# Editing a nanobody against a YopX family protein

The target is a YopX family protein from Bacillales.

Target sequence: MLTQYTGLKDKYGVEIYESDIALDPNKNIKGVICYDCHQARYKFVPLSLYHSNAGDGGWSGFELNVNRRLPEVIGNIYQNPDLLEEAR

Starting nanobody sequence: QVQLQESGGGLVQAGGSLRLSCAASGSISSIETIGWYRQAPGKLRELVAAINRGGTTLYADSVKGRFTISRDNAKNTVYLQMNSLKAEDTAVYYCNADIEEDGDEYDYWGQGTQVTVSS

Co-folded model of the target and the binder:
């Protein structure tokens, strides 16, 4: 994987990288870890918001923060493209 | 503790409108984010819309231009105005409040309100 490390680990100690696919276990939603160039921060972008990004480097989503609950890494968009489907 | 109660669901014809309400016990100005999530049978829950303390809104791709989230701090209520409804919008809609306090995060969920869009 040739993506940027966010500097954060999920609750199981798994390093979180840009383009990882993650699960928010409390909301039971999947999202993609994206870097928002406009706000200079990493975000958890729920799949329902992920597919319509205009490609301008901005992302709508929830900010990642070391002092907050972090999502669980379940894959990435390159090795696990099937996880981007809303089929369950 | 925060308790949430959804209302406003029901049966509506395609192209119609509904307004969902989420009434909170307590001040919603202290809540970091309030959002609407939906889940259809056999499908995963998805974020539909959210509004944060600063008034910034998020919308799912499938609802942009049709749904509007808003809040009324005086009534401790968050609304989801749903216009141009489609059959694909049929689901149970849940309100969620996310509170952040010094590294602790708590989720509060309503009981859900059914929205059914008929042809």
């Amino acid at each position: 994987m040739l993506t940027q490390y966010t500097g954060l680990k999920d609750k199981y100690g798994v390093e979180i990288y840009e383009s990882d696919i993650a699960l928010d276990p409390n909301k039971n939603i999947k999202g993609v870890i994206c870097y928002d160039c406009h706000q200079a921060r990493y975000k958890f972008v729920p799949l329902s918001l992920y597919h319509s990004n205009a490609g301008d480097g901005g992302w709508s989503g929830f900010e990642l923060n070391v002092n907050r609950r972090l999502p669980e890494v379940i894959g990435n968009i390159y090795q696990n493209p099937d996880l981007l489907e809303e089929a369950r | 503790q925060v308790q949430l109660q959804e209302s406003g669901g029901g049966l509506v014809q395609a192209g119609g409108s509904l307004r969902l309400s989420c009434a909170a016990s307590g001040s919603i100005s202290s809540i970091e984010t309030i959002g609407w999530y939906r889940q259809a049978p056999g499908k995963l829950r998805e974020l539909v819309a959210a509004i944060n303390r600063g008034g910034t809104t998020l919308y799912a791709d499938s609802v942009k231009g049709r749904f509007t989230i808003s809040r009324d701090n005086a009534k401790n209520t968050v609304y989801l105005q749903m216009n141009s409804l489609k059959a694909e919008d049929t689901a149970v809609y849940y309100c969620n409040a996310d509170i952040e306090e010094d590294g602790d995060e708590y989720d509060y969920w309503g009981q859900g309100t059914q929205v059914t869009v008929s042809s």

All structures and binding effects here are predicted by computer, and none has been measured in the lab.

## CDR3 and its surroundings

For the E32I and D107Y mutant (numbering runs sequentially along each chain), we'd expect binding to be far weaker than the starting design's. The binder's D107 originally forms salt bridges with the target's K27 and R69, while E32 in CDR1 only grazes the target's R68. The mutant has no reliable docking position. Both edits remove negative charge near positive side chains, but the lost salt bridges are the likelier problem.

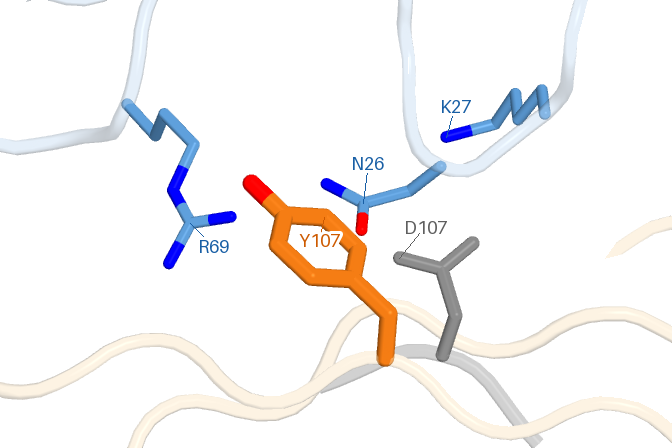
D107Y beside the target's N26, K27 and R69, with the old side chain in gray, the new one in orange and target residues in blue. Here and below, any dashes link polar atoms that lie close in one sampled model; some don't hold up in repeat predictions, and the text doesn't count them.

The short version for Y59A with D104Y: likely no change in binding. Position 59 in CDR2 just brushes the target's L49 as either tyrosine or alanine, and position 104 in CDR3 makes no lasting contact before or after. The starting design remains the best design so far.

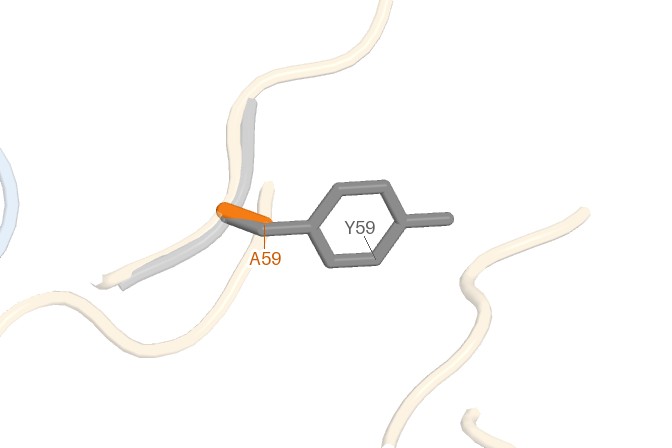
Y59A, with no target residue near enough to draw.

Under D98E, E105D and D107W, predicted binding is much worse. In the starting design, D98 and D107 both pair with the target's K27 and R69. The binder's E105 lies against the target's R68 and R69, reaching both the charge and the backbone of R69. The mutant cannot be placed with confidence. D107W is the natural suspect, since the other edits keep their charge.

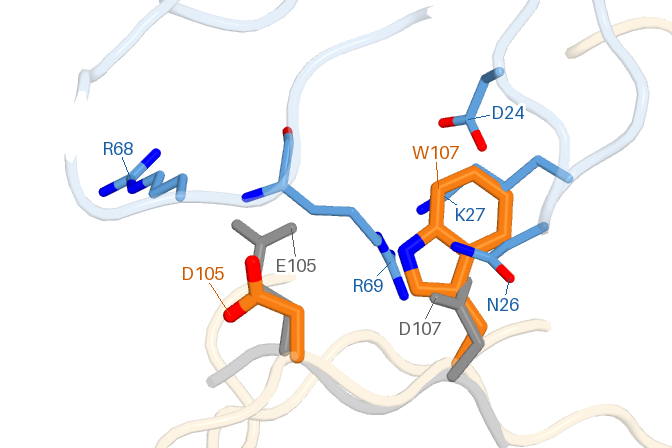
D107W and E105D laid onto the earlier pose, near the target's K27, R68 and R69.

With Y59L and D107E, the modelled affinity stays about where it was. L59 is as peripheral as the tyrosine. The longer E107 keeps the salt bridge to the target's K27 and rests against N26, but no longer pairs with R69. The binder's E105 also loses its packing and salt bridge with R69, and A60 leaves the target's S48. Keeping an acid on K27 may be enough here, but neither edit is carried forward.

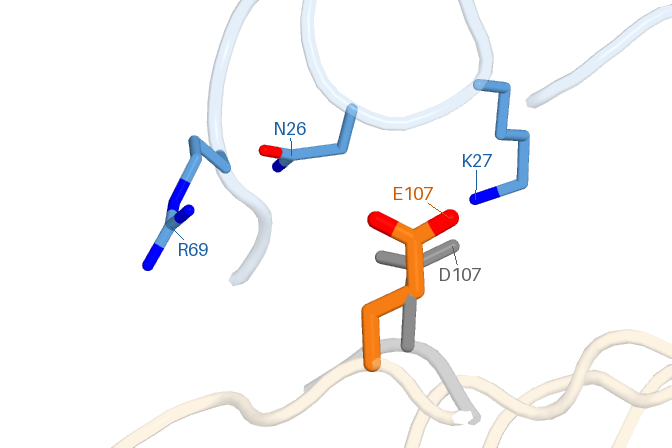
D107E with the target's N26, K27 and R69.

Once D104F and Y106S are made, the binder should grip the target about as tightly as the best design so far does. F104 finds no stable partner, and position 106 only skims the target's R69 with or without its ring. These CDR3 side chains seem to contribute little, despite flanking the well-connected E105.

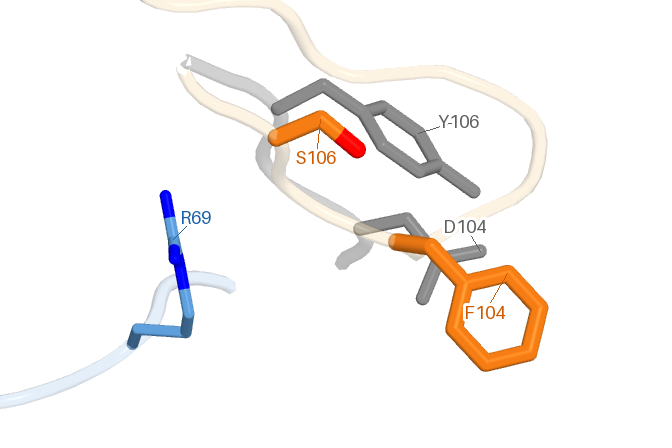
Y106S and D104F, with the target's R69.

For the N96W and D104H mutant, we'd expect far weaker binding than for the best design so far. The binder's N96 sits at the base of CDR3, just within reach of the target's K27, and no trustworthy complex emerges after the edits. Position 104 has already accepted aromatic residues, so I suspect the tryptophan, which could crowd K27 or distort the loop.

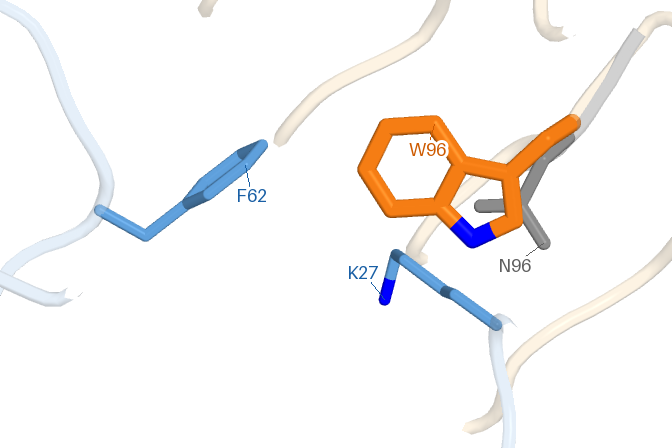
N96W laid onto the earlier pose, with the target's K27 and F62.

The short version for E100W with D107Y: likely much worse binding. These edits remove the acids that pair with the target's R68 (from position 100) and with K27 and R69 (from position 107), and the docking becomes uncertain. Aromatic rings can lie against lysine and arginine, but they offer no countercharge, which this patch appears to need.

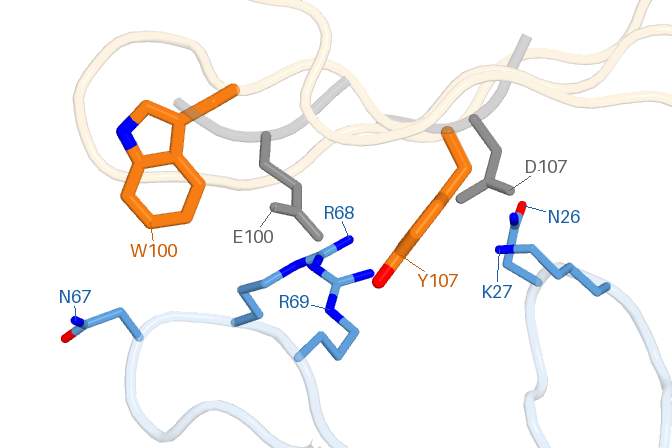
D107Y and E100W near the target's K27, R68 and R69.

Under Y59W and N96G, predicted binding is essentially unaffected. W59 still hardly reaches the target's L49, and G96 gives up a marginal contact with K27. Elsewhere, the binder's T33 settles against the target's F62 and D107 against N26, while L58 loses the target's G61 and E105 loses its salt bridge to R69. These shifts may cancel out, and the starting design stays in place.

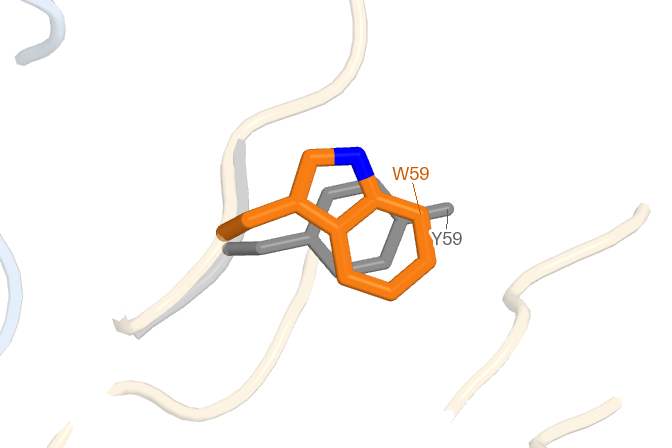
Y59W, with no target residue close enough to show.

## CDR1, CDR2 and the rim of the interface

With L58I, N96Q and Y106K, the predicted affinity falls. The binder's L58 in CDR2 normally nestles against the target's L49, S60, G61 and F62, whereas N96 and Y106 lie at the fringes of K27 and R69. The mutant gives no dependable pose. Isoleucine's branching near the backbone could spoil the fit, or the lysine could repel R69, but the effects can't be separated.

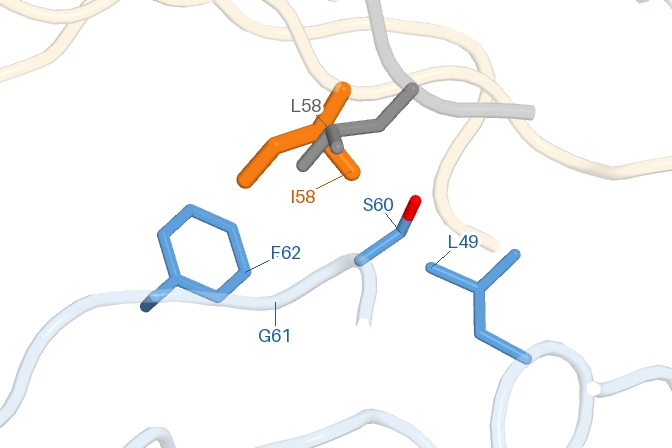
L58I against the target's L49, S60, G61 and F62.

Once G103Q and D107K are made, the binder is predicted to hold the target more loosely than the best design so far does. G103 has no regular contact to lose, but D107K puts a positive charge where an acid paired with the target's K27 and R69. Repulsion would be a reasonable explanation, though the mutant's placement is too uncertain to show it.

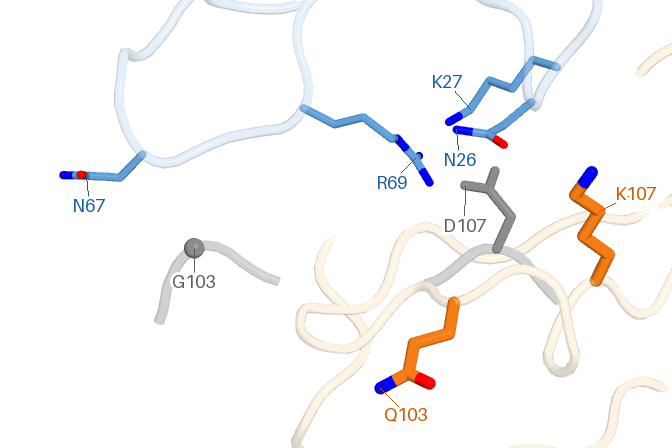
D107K and G103Q laid onto the earlier pose, with the target's N26, K27, N67 and R69.

For the T33R and G103S mutant, we'd expect stronger binding than for the best design so far. In CDR1, T33 only grazes the target's F62, while R33 packs against it. Arginine's long chain and flat, charged tip both suit an aromatic ring. S103, like the glycine, makes no persistent contact, so T33R is the more plausible cause, although it isn't tested alone. Both edits are carried forward.

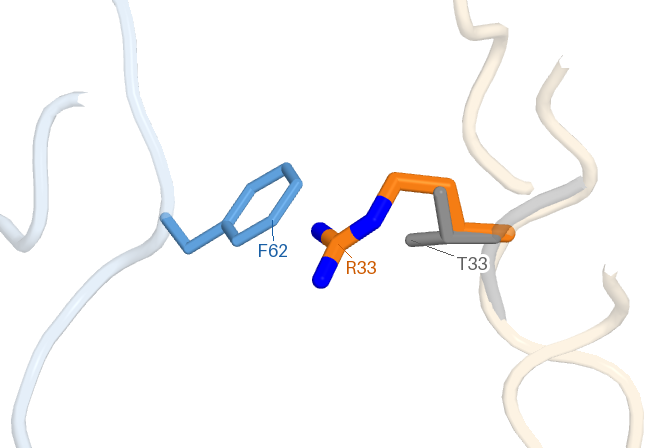
T33R next to the target's F62.

The short version for L58M, E100N and S103G: likely better binding. M58 keeps the leucine's contacts with the target's L49, G61 and F62 but drops S60. The binder's E100 is by now only loosely near the target's N67 and R68, so N100, still at the edge of R68, sacrifices little. Position 103 returns to glycine and stays clear, and framework L44 loses contact with the target's A87.

Flexible methionine may fit the hydrophobic patch more comfortably, but the contacts don't explain the gain. This becomes the best design so far.

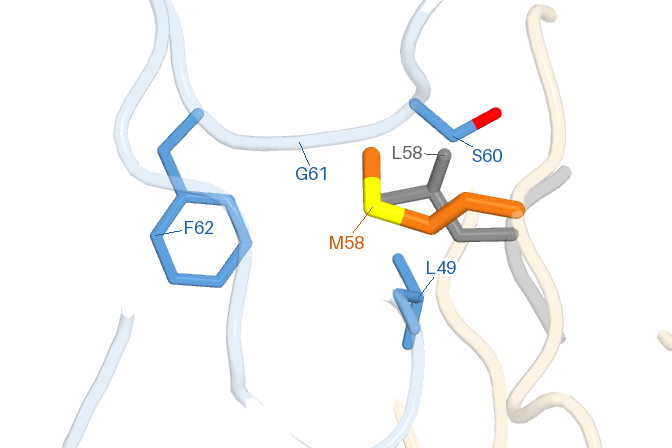
L58M with the target's L49, S60, G61 and F62.

## CDR3 and the residues facing K27, R68, R69 and F62

Under D98E, D102Y and Y106T, modelled binding is about the same. E98 preserves the salt bridge to the target's K27 and adds some packing against it, so either acid seems to serve. Position 102 stays out of steady contact, and T106 is as marginal to the target's R69 as the tyrosine. None of these edits is kept.

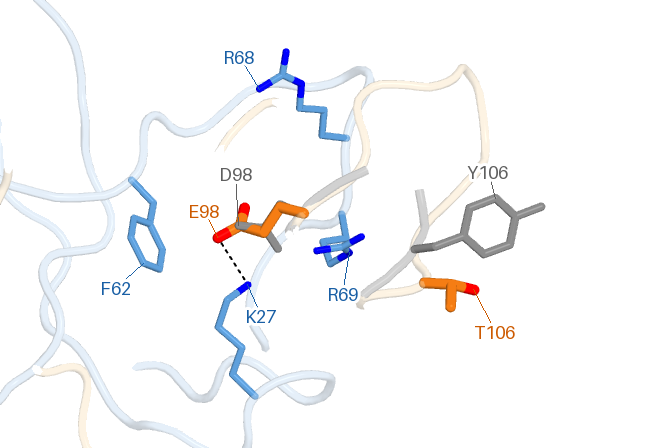
D98E and Y106T, with the target's K27, F62, R68 and R69.

With N96L, Y106R and D107I, the predicted affinity drops sharply. Isoleucine cannot replace D107's salt bridges to the target's K27 and R69, arginine adds positive charge near R69, and leucine puts a nonpolar group near K27. No convincing pose results. The loss fits the earlier mutants lacking an acid at 107, though any of these edits could contribute.

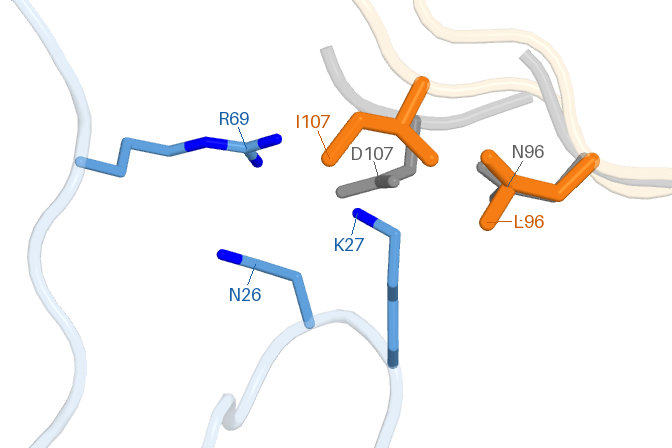
D107I and N96L laid onto the earlier pose, beside the target's N26, K27 and R69.

Once R33G and N96T are made, we'd expect a much looser grip than the best design so far has. Glycine removes the side chain that lies against the target's F62, and threonine brings a branched side chain to the base of CDR3, near the target's K27. The binder no longer docks reliably. This is consistent with R33 mattering, but N96T could also disturb the loop.

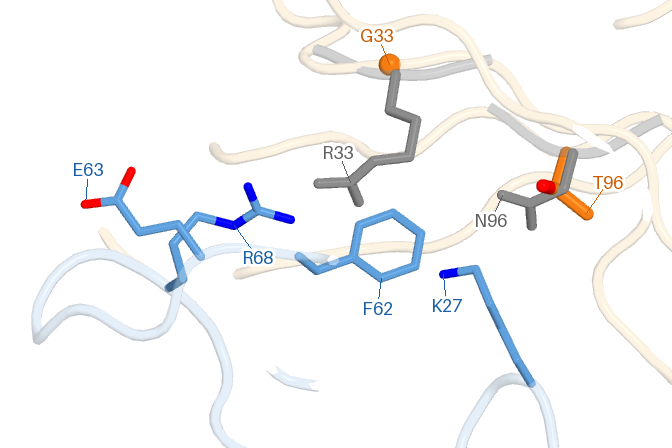
R33G and N96T, with the target's K27, F62, E63 and R68.

For the I99V and E105D mutant, we'd expect binding to be stronger than that of the best design so far. Neither residue at 99 makes sustained contact. The shorter D105 still lies against the target's R68 and R69, pairing with R68 and hydrogen bonding to the R69 backbone, but gives up the R69 salt bridge. Meanwhile, the binder's E32 gains a salt bridge to R68, N100 packs against R68, and framework R45 hydrogen bonds to the target's K27 backbone.

The smaller side chains may let the binder seat more closely, and both are carried forward. E105D also appeared in the mutant with D107W, which strengthens the suspicion against that tryptophan.

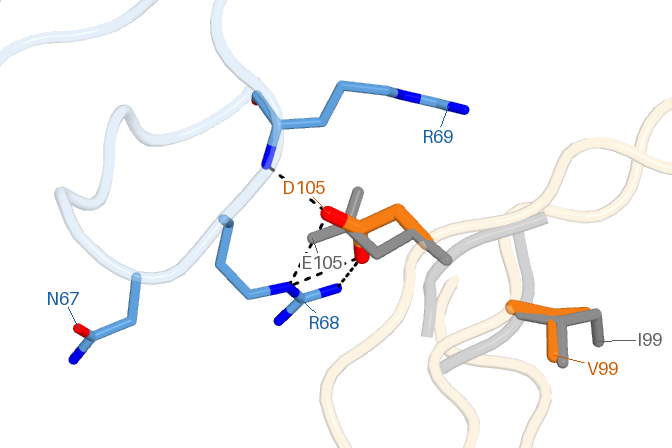
E105D and I99V near the target's N67, R68 and R69.

The short version for M58L with D107E: likely much worse binding. M58 covers the target's L49, G61 and F62, and D107 rests against K27 while pairing with both K27 and R69. The mutant's position on the target is unresolved. Both replacements were tolerated in earlier designs, so context seems to matter. With D105 no longer forming a salt bridge to R69, the exact reach of the acid at 107 may have become more important.

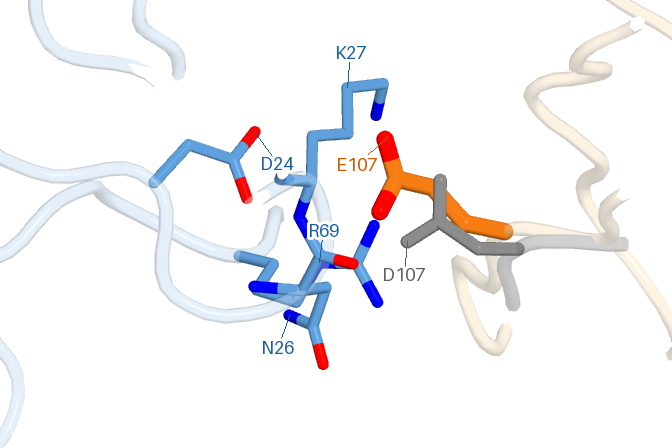
D107E laid onto the earlier pose, with the target's D24, N26, K27 and R69.

Under R33S and N100Y, predicted binding is worse. S33 scarcely reaches the target's F62, while Y100 lies against R68 as the asparagine did. The binder's E32 loses its salt bridge to R68, and D98 switches from the target's K27 to R68. Either the reduced F62 packing or the rearranged charge pairs could be responsible.

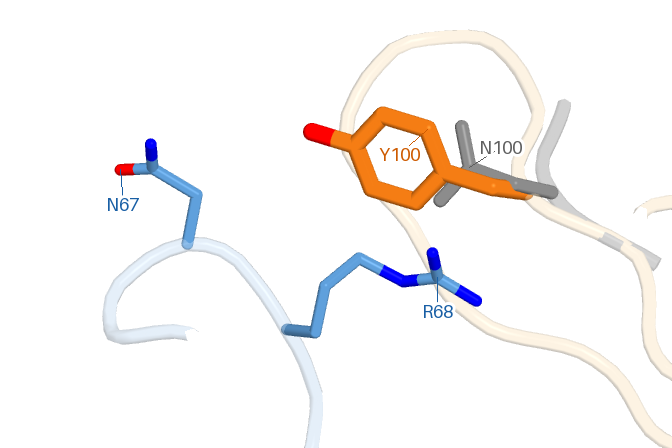
N100Y beside the target's N67 and R68.

With Y59V and D107Y, the computed affinity falls steeply, and the binder adopts a different pose. V59 loses the faint contact with the target's L49. Y107 leaves K27 and R69 to lie against the target's Q39, R41, K43 and E63, hydrogen bonding to E63 and, backbone to backbone, to G61. These new contacts belong to a less favorable arrangement and apparently don't make up for the lost salt bridges.

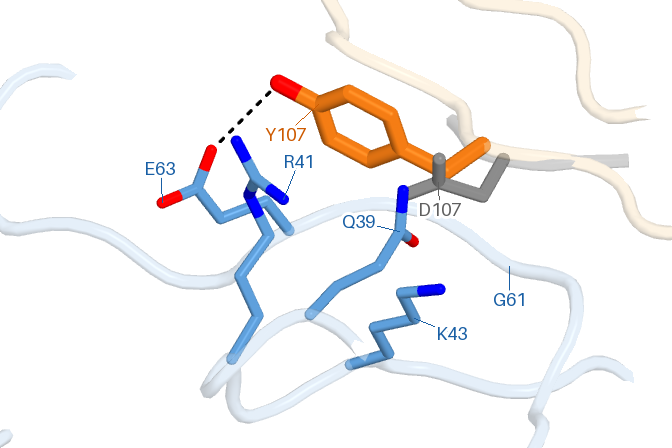
D107Y, with the old binder laid onto the new pose, near the target's Q39, R41, K43, G61 and E63.

## The whole interface

The best design overall carries T33R, L58M, I99V, E100N and E105D. It is predicted to bind far better than the starting nanobody, with a confidently modelled interface.

Final sequence: QVQLQESGGGLVQAGGSLRLSCAASGSISSIERIGWYRQAPGKLRELVAAINRGGTTMYADSVKGRFTISRDNAKNTVYLQMNSLKAEDTAVYYCNADVNEDGDDYDYWGQGTQVTVSS

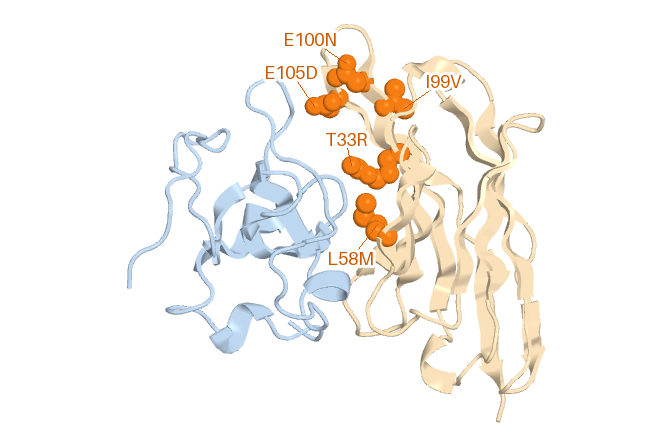
The final complex, with the target in pale blue, the binder in pale orange and the side chains that differ from the start as orange spheres.

The predictions favor acids facing the target's K27, R68 and R69. The clearest case is the binder's D107, which pairs with K27 and R69: every mutant with an aromatic, aliphatic or basic residue there fares worse, and glutamate is tolerated only in the starting background. Either acid at 98 can serve K27, while E32 and D105 pair with R68 and N100 rests against it.

Around the target's F62, the predictions favor long, flexible side chains, with arginine at binder position 33 and methionine at 58, though neither edit is tested alone. The unedited framework supplies much of the remaining interface. Y37, R45 and W109 meet the target around K27 and I29, L47 lies against P46, L49 and F62, and D61 hydrogen bonds to the backbone at S48, H51 and S52.

Binder positions 59, 102, 104 and 106 accept several substitutions with no predicted gain, although lysine and arginine at 106 appear only in poorer mutants. At 96, only asparagine and glycine appear in designs that hold up. Above all, the predictions argue against removing the negative charge at 107 or shrinking the side chain at 33.